# Reshaping a Helical Minibinder for Bacterial Glutamyl-tRNA Amidotransferase

Target, bacterial glutamyl-tRNA amidotransferase (possibly a single domain of it): MSSPAFTNLQEDIKIAMKAKEMDKLTALRTLLAQIKDATINAGREPTDADVAAVVAKAIKQRRESVEQFRQGGREDLAQKEENEIAVFTKYQPQQLDQAGIEELVRKCIAETGAAGKKDMGKVMQALMPHVKGRADGKLVNQIVNTLLGS

Starting minibinder: DRVLRRYLIRLVLEALRFPEFADIREYRDALEEILESLAEEDDDDDDAESRRARREQYEQNLRVVRAILRRAQERYAARRLEEEEQ

Here is the predicted structure of the unmutated complex.
Amino acid sequence: MSSPAFTNLQEDIKIAMKAKEMDKLTALRTLLAQIKDATINAGREPTDADVAAVVAKAIKQRRESVEQFRQGGREDLAQKEENEIAVFTKYQPQQLDQAGIEELVRKCIAETGAAGKKDMGKVMQALMPHVKGRADGKLVNQIVNTLLGS
Amino acid sequence: DRVLRRYLIRLVLEALRFPEFADIREYRDALEEILESLAEEDDDDDDAESRRARREQYEQNLRVVRAILRRAQERYAARRLEEEEQ
């Protein structure tokens, strides 16, 4: 196994099973399956980046469900989603703040030789492996636009 | 409103047939509560304000049922992947 995050998830599933924490077990098994599904067509073992991307998506989807359940008057279901978010946060890598994103964007601009907004695609291509699963895509786009000289 | 009510009833009944929904008490309870709220037919004499409020309730319930469906489909897919590994 080349991914410590993936190995930790597998171990935590065993721990939850032995402790009979059934809601946690179900959530972790779902996350494991989503990670395996995301990498099965690639023909390789999951990396920490793969785990981070799937975890970020899983958390985002559950936040959307929280809103839908609360708008539907179902706080009990919303809380169930919040509990799963708390479980998944353990596997989420440290998120980049604005300063961290700006530093990476400046590095990618320098590496690509980008001079203006026509080079945005080139900068985004170089940047995405570093920010995927770690930063909000809207914020990343805003920072790139700003640093390329609006 | 009758079309939306019938669609919502059908969707709830389909959701209740999935084994994953049947095993998740909170989801099953929510679906059964919504189904019970739909048992009474609308009064054709209702005024426009009452019809609008009822339509809003149907839309609110639809959001809940769709969110439940997404979660159950996710768990079903996960279980299928686990079975393939045996």
């Amino acid at each position: 196994m080349s991914s410590p995050a993936f190995t930790n998830l597998q171990e935590d599933i065993k721990i939850a099973m032995k402790a009979k924490e059934m809601d946690k077990l179900t959530a972790l098994r779902t996350l494991l399956a989503q990670i395996k599904d995301a990498t099965i067509n690639a023909g390789r073992e999951p990396t920490d980046a793969d785990v981070a991307a799937v975890v970020a998506k899983a958390i985002k989807q559950r936040r959307e469900s929280v809103e839908q359940f609360r708008q539907g008057g179902r706080e009990d279901l919303a809380q169930k989603e919040e509990n799963e978010i708390a479980v998944f946060t353990k596997y989420q890598p440290q998120q980049l703040d604005q300063a961290g994103i700006e530093e990476l964007v400046r590095k990618c601009i320098a590496e690509t030789g980008a001079a203006g907004k026509k080079d945005m695609g080139k900068v985004m291509q170089a940047l995405m492996p570093h920010v995927k699963g770690r930063a909000d895509g809207k914020l990343v786009n805003q920072i790139v636009n700003t640093l390329l000289g609006s | 409103d009758r079309v939306l009510r019938r669609y919502l009833i059908r969707l709830v009944l389909e959701a209740l047939r999935f084994p994953e929904f049947a095993d998740i008490r909170e989801y099953r309870d929510a679906l059964e509560e919504i189904l019970e709220s739909l048992a009474e037919e609308d009064d054709d004499d209702d005024d426009a304000e009452s019809r609008r409020a009822r339509r809003e309730q149907y839309e609110q319930n639809l959001r809940v049922v769709r969110a439940i469906l997404r979660r159950a489909q996710e768990r079903y897919a996960a279980r299928r992947l686990e079975e393939e590994e045996q």

The structures and effects described here are all computed by a structure prediction model, and none has been confirmed by experiment.

## Q60I

Introducing Q60I into the starting binder increases its predicted affinity for the target. Gln60, on the binder's third helix, hydrogen-bonds through its side chain to the backbone of target Gln71 and packs against Gln71 and Gly72. Ile60 gives up the hydrogen bond and keeps contact with Gln71. Nearby, the backbone of binder Glu26 gains a hydrogen bond to target Arg74. Possibly Ile rests here at less cost because it has no polar group to satisfy. The substitution is kept, and this becomes the best design so far.

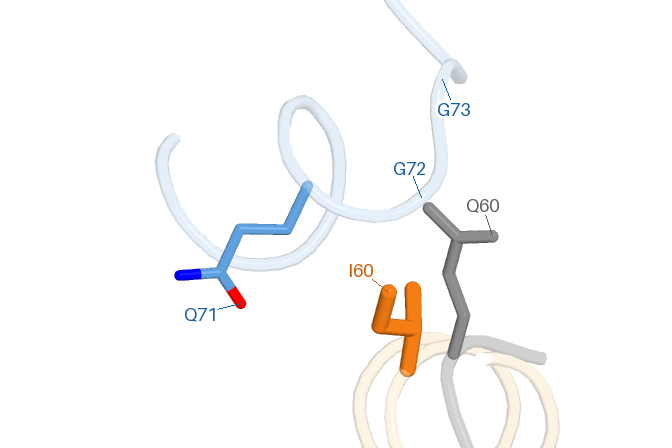
The Q60I substitution in close-up, with the old side chain in gray, the new one in orange and target residues Gln71, Gly72 and Gly73 in blue. Dashes in these pictures mark polar contacts in a single prediction; only those that persist from model to model count as bonds in the text.

## R70A

For R70A, the predicted change in binding is an increase. Arg70, on helix 3, hydrogen-bonds to target Ser65; Ala70 makes no steady contact with the target. Around it, binder Arg71 now packs against target Arg62 but loses its salt bridge with Glu84, while binder Arg75 settles against Thr26. A likely reason is that holding a long, charged side chain in place costs more than one hydrogen bond returns. R70A joins Q60I in the best design so far.

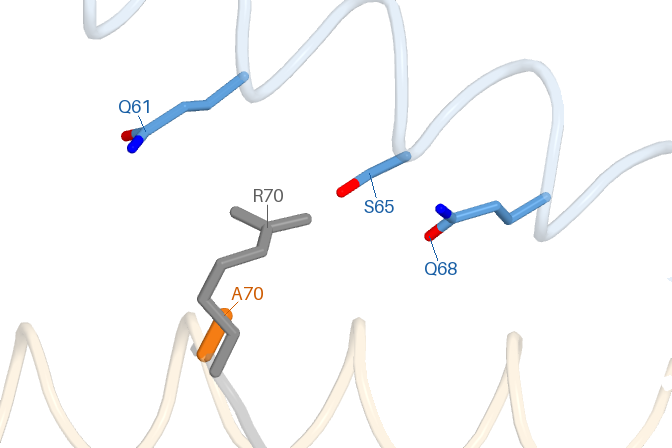
The R70A substitution in close-up, with target residues Gln61, Ser65 and Gln68.

## D43R

What D43R does, basically, is leave predicted binding about as it was. Position 43 lies in a loop of the binder, and neither Asp nor Arg makes steady contact with the target. Even a full reversal of charge probably matters little at a site that does not touch its partner. The best design so far keeps Asp43.

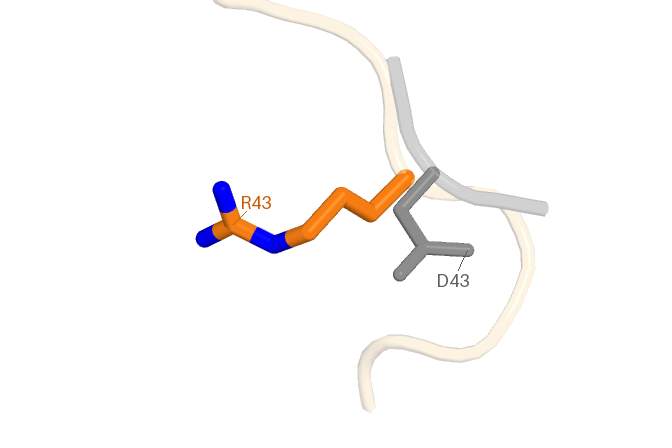
The D43R substitution in close-up, with no target residue near enough to be drawn.

## N61S

N61S is, by prediction, neither a better nor a worse binder. Although residue 61 follows Ile60 directly on helix 3, neither Asn nor Ser touches the target steadily. One small polar side chain replaces another, presumably facing away from the interface. Asn61 stays.

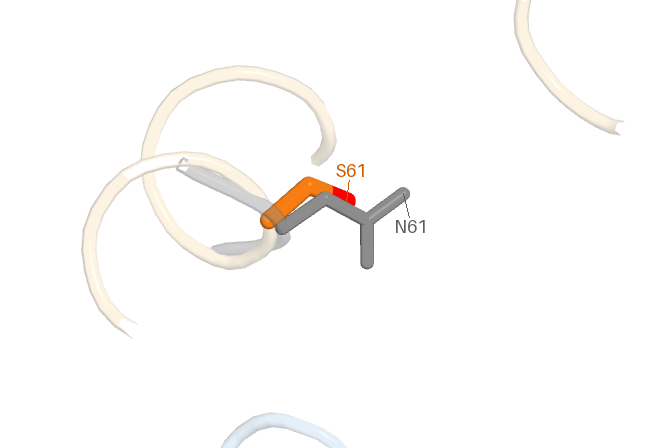
The N61S substitution in close-up, with no target residue near enough to be drawn.

## D45A

D45A and predicted binding to the target: no clear movement in either direction. Asp45 sits in the same acidic loop as Asp43 and, like its Ala replacement, has no steady target contact. Removing one negative charge here seems to be of little consequence to the interface. The best design so far is unchanged.

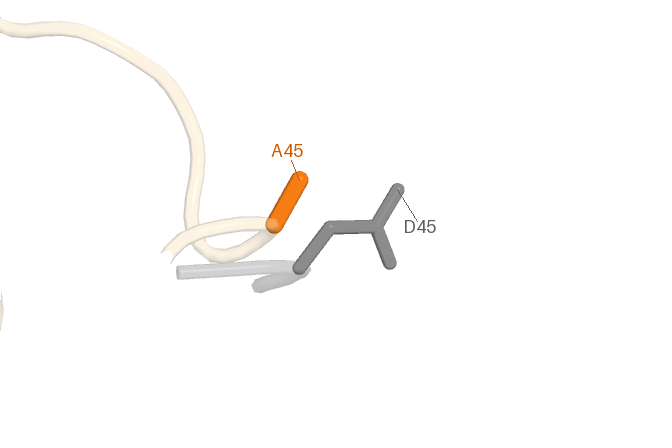
The D45A substitution in close-up, with no target residue near enough to be drawn.

## A30L

Introducing A30L into the binder decreases its predicted affinity for the target. Ala30, on helix 2, packs against target Arg74, and so does Leu30. The differences lie around it: binder Glu33 loses its salt bridge with Arg74, and binder Ile68 loses its packing on Leu77. New contacts from Tyr27 to Glu81 and from Ala67 to Ser65 do not make up for this. The larger side chain probably crowds its neighbors. Ala30 is retained.

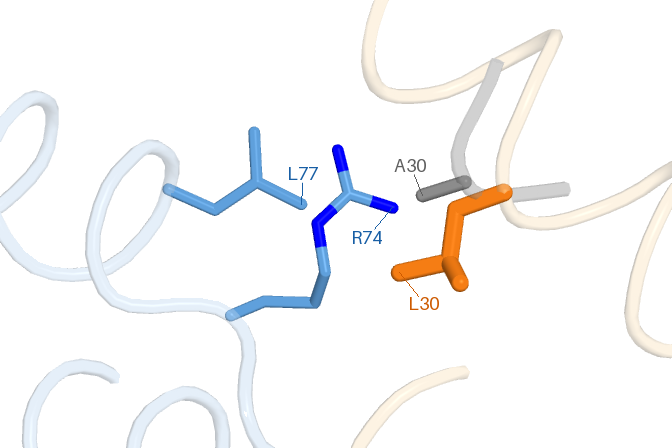
The A30L substitution in close-up, with target residues Arg74 and Leu77.

## R75Y

For R75Y, the predicted change in binding is essentially none. Arg75, on helix 3, packs against target Thr26. Tyr75 does the same, adds Thr30 and forms a hydrogen bond to Glu84, while binder Arg71 loses its packing on Glu81. The gains and the loss may roughly cancel. The best design so far keeps Arg75.

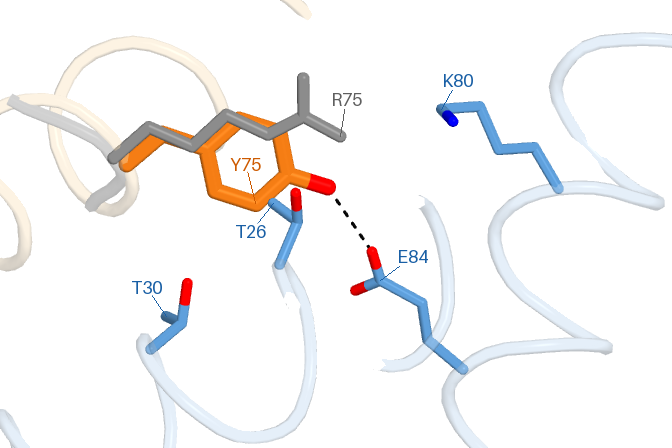
The R75Y substitution in close-up, with target residues Thr26, Thr30, Lys80 and Glu84.

## I60L

What I60L does, basically, is reduce predicted binding. In the best design so far, Ile60 only grazes target Gln71 and Gly72; Leu60 packs more firmly on Gln71. Binder Glu74 also gains packing on Gln34, though Arg71 loses its packing on Glu81. These contacts do not clearly explain the decline. Leu and Ile are equally greasy and equal in size, so the difference may come from where the side chain branches. Ile60 remains.

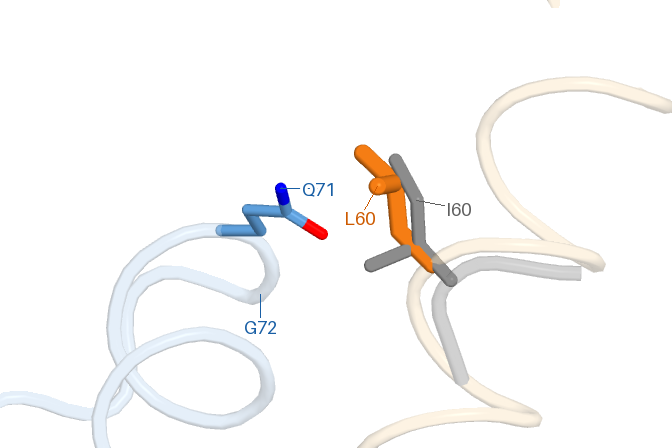
The I60L substitution in close-up, with target residues Gln71 and Gly72.

## I24V

I24V is predicted to bind about as well as the best design so far. Ile24, in the loop before helix 2, makes only marginal contact with target Lys80, and the slightly smaller Val24 does likewise. Elsewhere, binder Ala78 gains packing on Thr30, while binder Arg75 comes near Lys80, a like charge. Trimming a side chain that contributes so little probably has little to disturb. Ile24 stays.

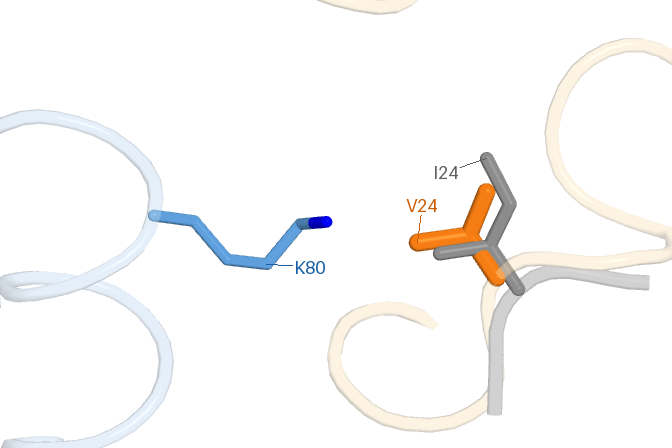
The I24V substitution in close-up, with target residue Lys80.

## E82P

E82P and predicted binding to the target: the direction is downward. Glu82, on helix 3, forms a salt bridge with target Arg29. Pro82 has no steady contact there, and the preceding residue, Leu81, loses its packing on Lys36. Proline removes the negative charge and is also a poor fit within a helix, so either effect, or both, could lie behind the result. The best design so far keeps Glu82.

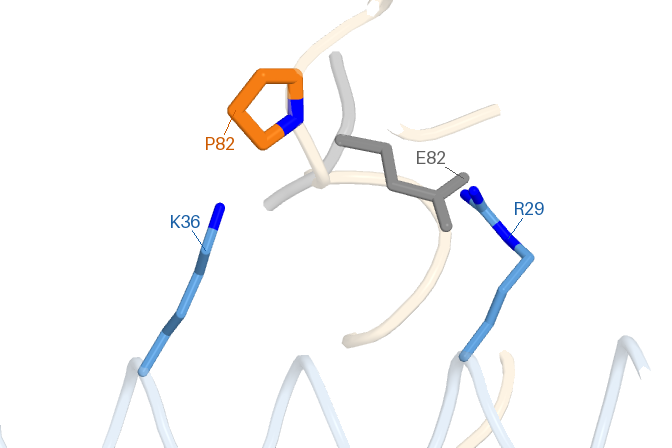
The E82P substitution in close-up, with target residues Arg29 and Lys36.

## E33Q

Introducing E33Q into the binder leaves its predicted affinity for the target about the same. Glu33, on helix 2, forms a salt bridge with target Arg74; Gln33 replaces it with a hydrogen bond to the same residue. Binder Ala67 also gains packing on Ser65. A neutral polar side chain of similar size can apparently stand in for the acid here. Glu33 is kept.

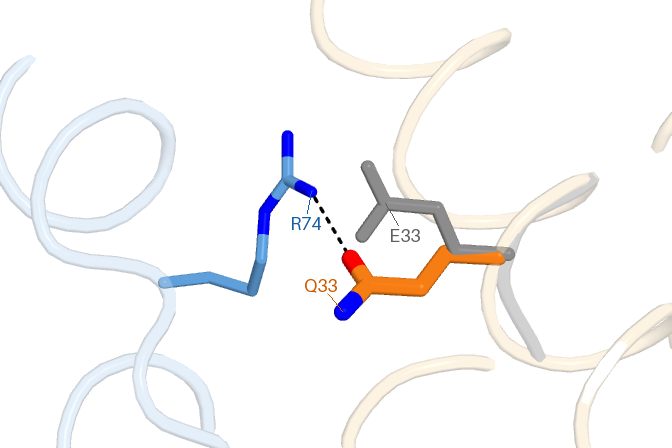
The E33Q substitution in close-up, with target residue Arg74.

## E26S

For E26S, the predicted change in binding is negligible. Glu26, near the start of helix 2, packs against target Asp76 and Lys80. Ser26 is too short to keep those contacts, but its backbone forms a hydrogen bond to Arg74. Glu26 lies beside one like and one opposite charge, so its net contribution may be small. It stays in the best design so far.

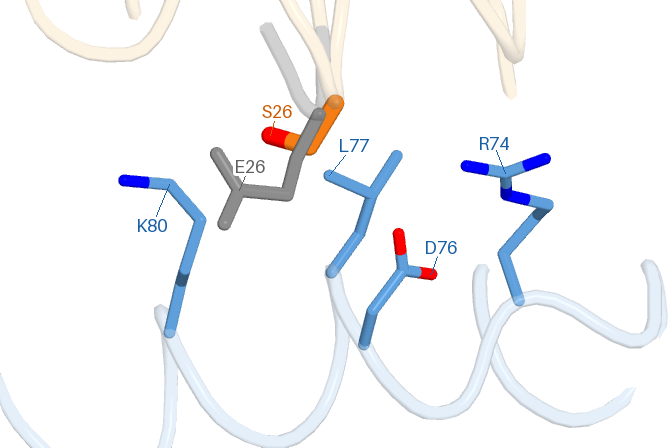
The E26S substitution in close-up, with target residues Arg74, Asp76, Leu77 and Lys80.

## F21L

What F21L does, basically, is leave predicted binding where it stands. Phe21 is a loop residue without steady target contact, and Leu21 has none either. Binder Glu26 gains a salt bridge with target Lys80, yet no clear benefit follows. One hydrophobic side chain replaces another away from the interface, which fits a small effect. Phe21 remains.

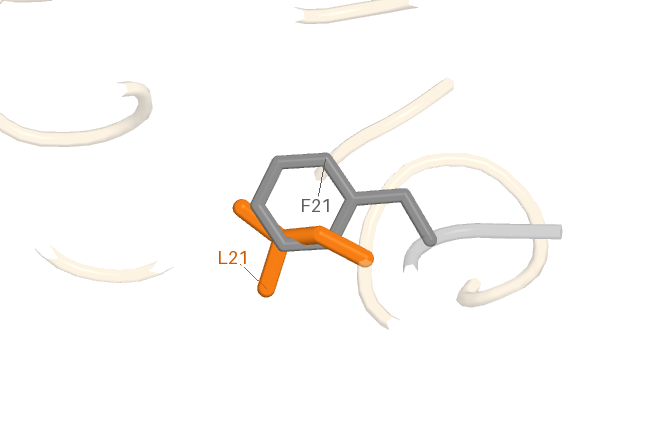
The F21L substitution in close-up, with no target residue near enough to be drawn.

## A30E

A30E is predicted to be a worse binder than the best design so far. Glu30 packs on target Arg74 and Leu77 and forms a salt bridge with Arg74. However, binder Glu33 loses its own salt bridge with Arg74, Ile68 its packing on Leu77, and Tyr27 its packing on Lys80. New hydrogen bonds from Tyr27 to Glu81 and from Arg75 to Thr30 do not compensate. As with Leu30, the added bulk probably disturbs its neighbors. Ala30 stays.

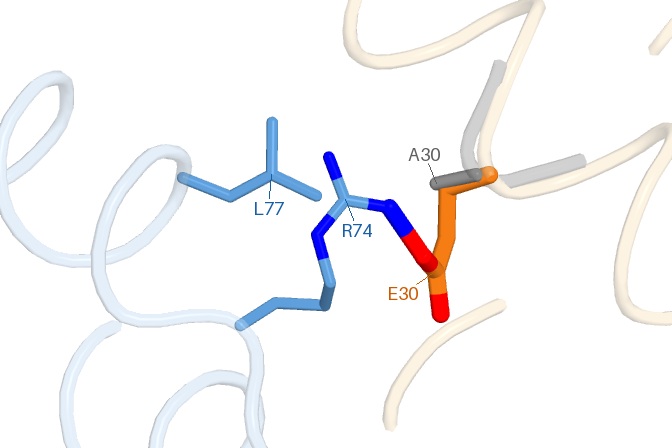
The A30E substitution in close-up, with target residues Arg74 and Leu77.

## A67R

A67R and predicted binding to the target: sharply downward. Ala67, on helix 3, packs against target Phe69. Arg67 touches Glu64, Ser65, Gln68 and Phe69 and forms a salt bridge with Glu64, yet the design ranks far worse. More contacts do not mean stronger predicted binding; a long, charged side chain is probably too large for a place that Ala fills. Ala67 is kept.

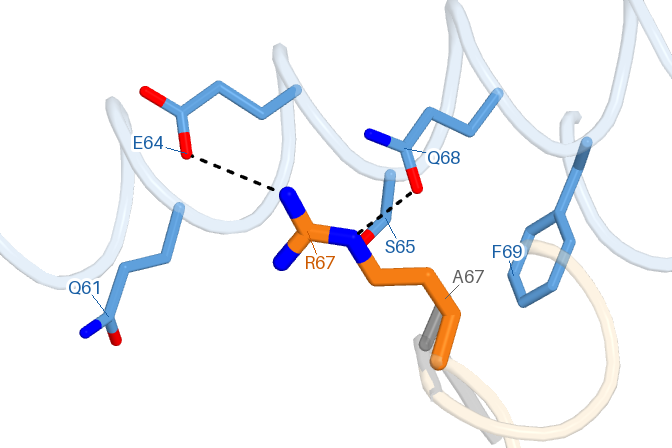
The A67R substitution in close-up, with target residues Gln61, Glu64, Ser65, Gln68 and Phe69.

## E74Y

Introducing E74Y into the binder greatly decreases its predicted affinity for the target. Glu74, on helix 3, packs on target Thr30, hydrogen-bonds to Gln34 and forms a salt bridge with Arg62. Tyr74 instead packs on Ala33, Gln34 and Asp37, with a hydrogen bond to Asp37. Farther along the helix, Glu85 loses its salt bridge with Lys36, and Leu81 its packing there. Losing the negative charge opposite Arg62, and adding bulk, plausibly accounts for much of the decline. Glu74 stays.

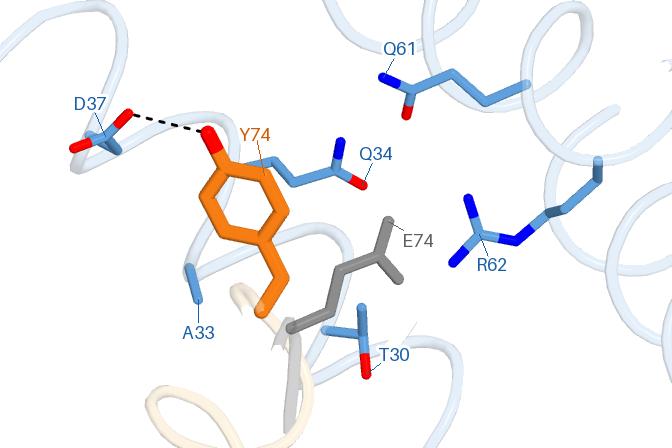
The E74Y substitution in close-up, with target residues Thr30, Ala33, Gln34, Asp37, Gln61 and Arg62.

## The Final Design

The overall best design carries Q60I/R70A and is predicted to bind far better than the starting binder.

Final minibinder: DRVLRRYLIRLVLEALRFPEFADIREYRDALEEILESLAEEDDDDDDAESRRARREQYEINLRVVRAILARAQERYAARRLEEEEQ

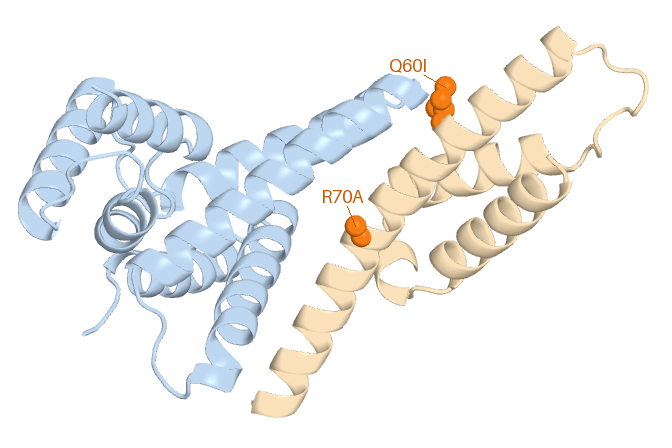
The whole final complex, with the target in pale blue, the binder in pale orange and the side chains that differ from the start shown as orange spheres.

## What This Target Wants from a Binder

The predictions favor two binder helices that pair small or hydrophobic side chains with well-placed acids. Against target Phe69 and Leu77, the final design sets Val64, Ala67 and Ile68. Position 67 favors Ala over Arg, and position 30, beside Arg74, favors Ala over both Leu and Glu. Large side chains are best avoided at both.

Acids suit the target's basic residues. Glu74 faces Arg62 and is much preferred to Tyr. Glu82 faces Arg29 and is preferred to Pro, though that comparison mixes lost charge with a strained helix. Glu85 pairs with Lys36 but is itself untested. At position 33, facing Arg74, Gln does about as well as Glu, so polarity may suffice.

Position 60 favors Ile over both Gln and Leu, which suggests that shape matters as well as greasiness. Position 70 favors Ala over Arg, a reminder that a hydrogen bond need not repay the side chain that makes it. Positions 24, 26 and 75 tolerate the changes tried, as do 21, 43, 45 and 61, which lie out of steady contact; substitutions there promise little. Above all, a new contact is worth having only if its neighbors keep theirs.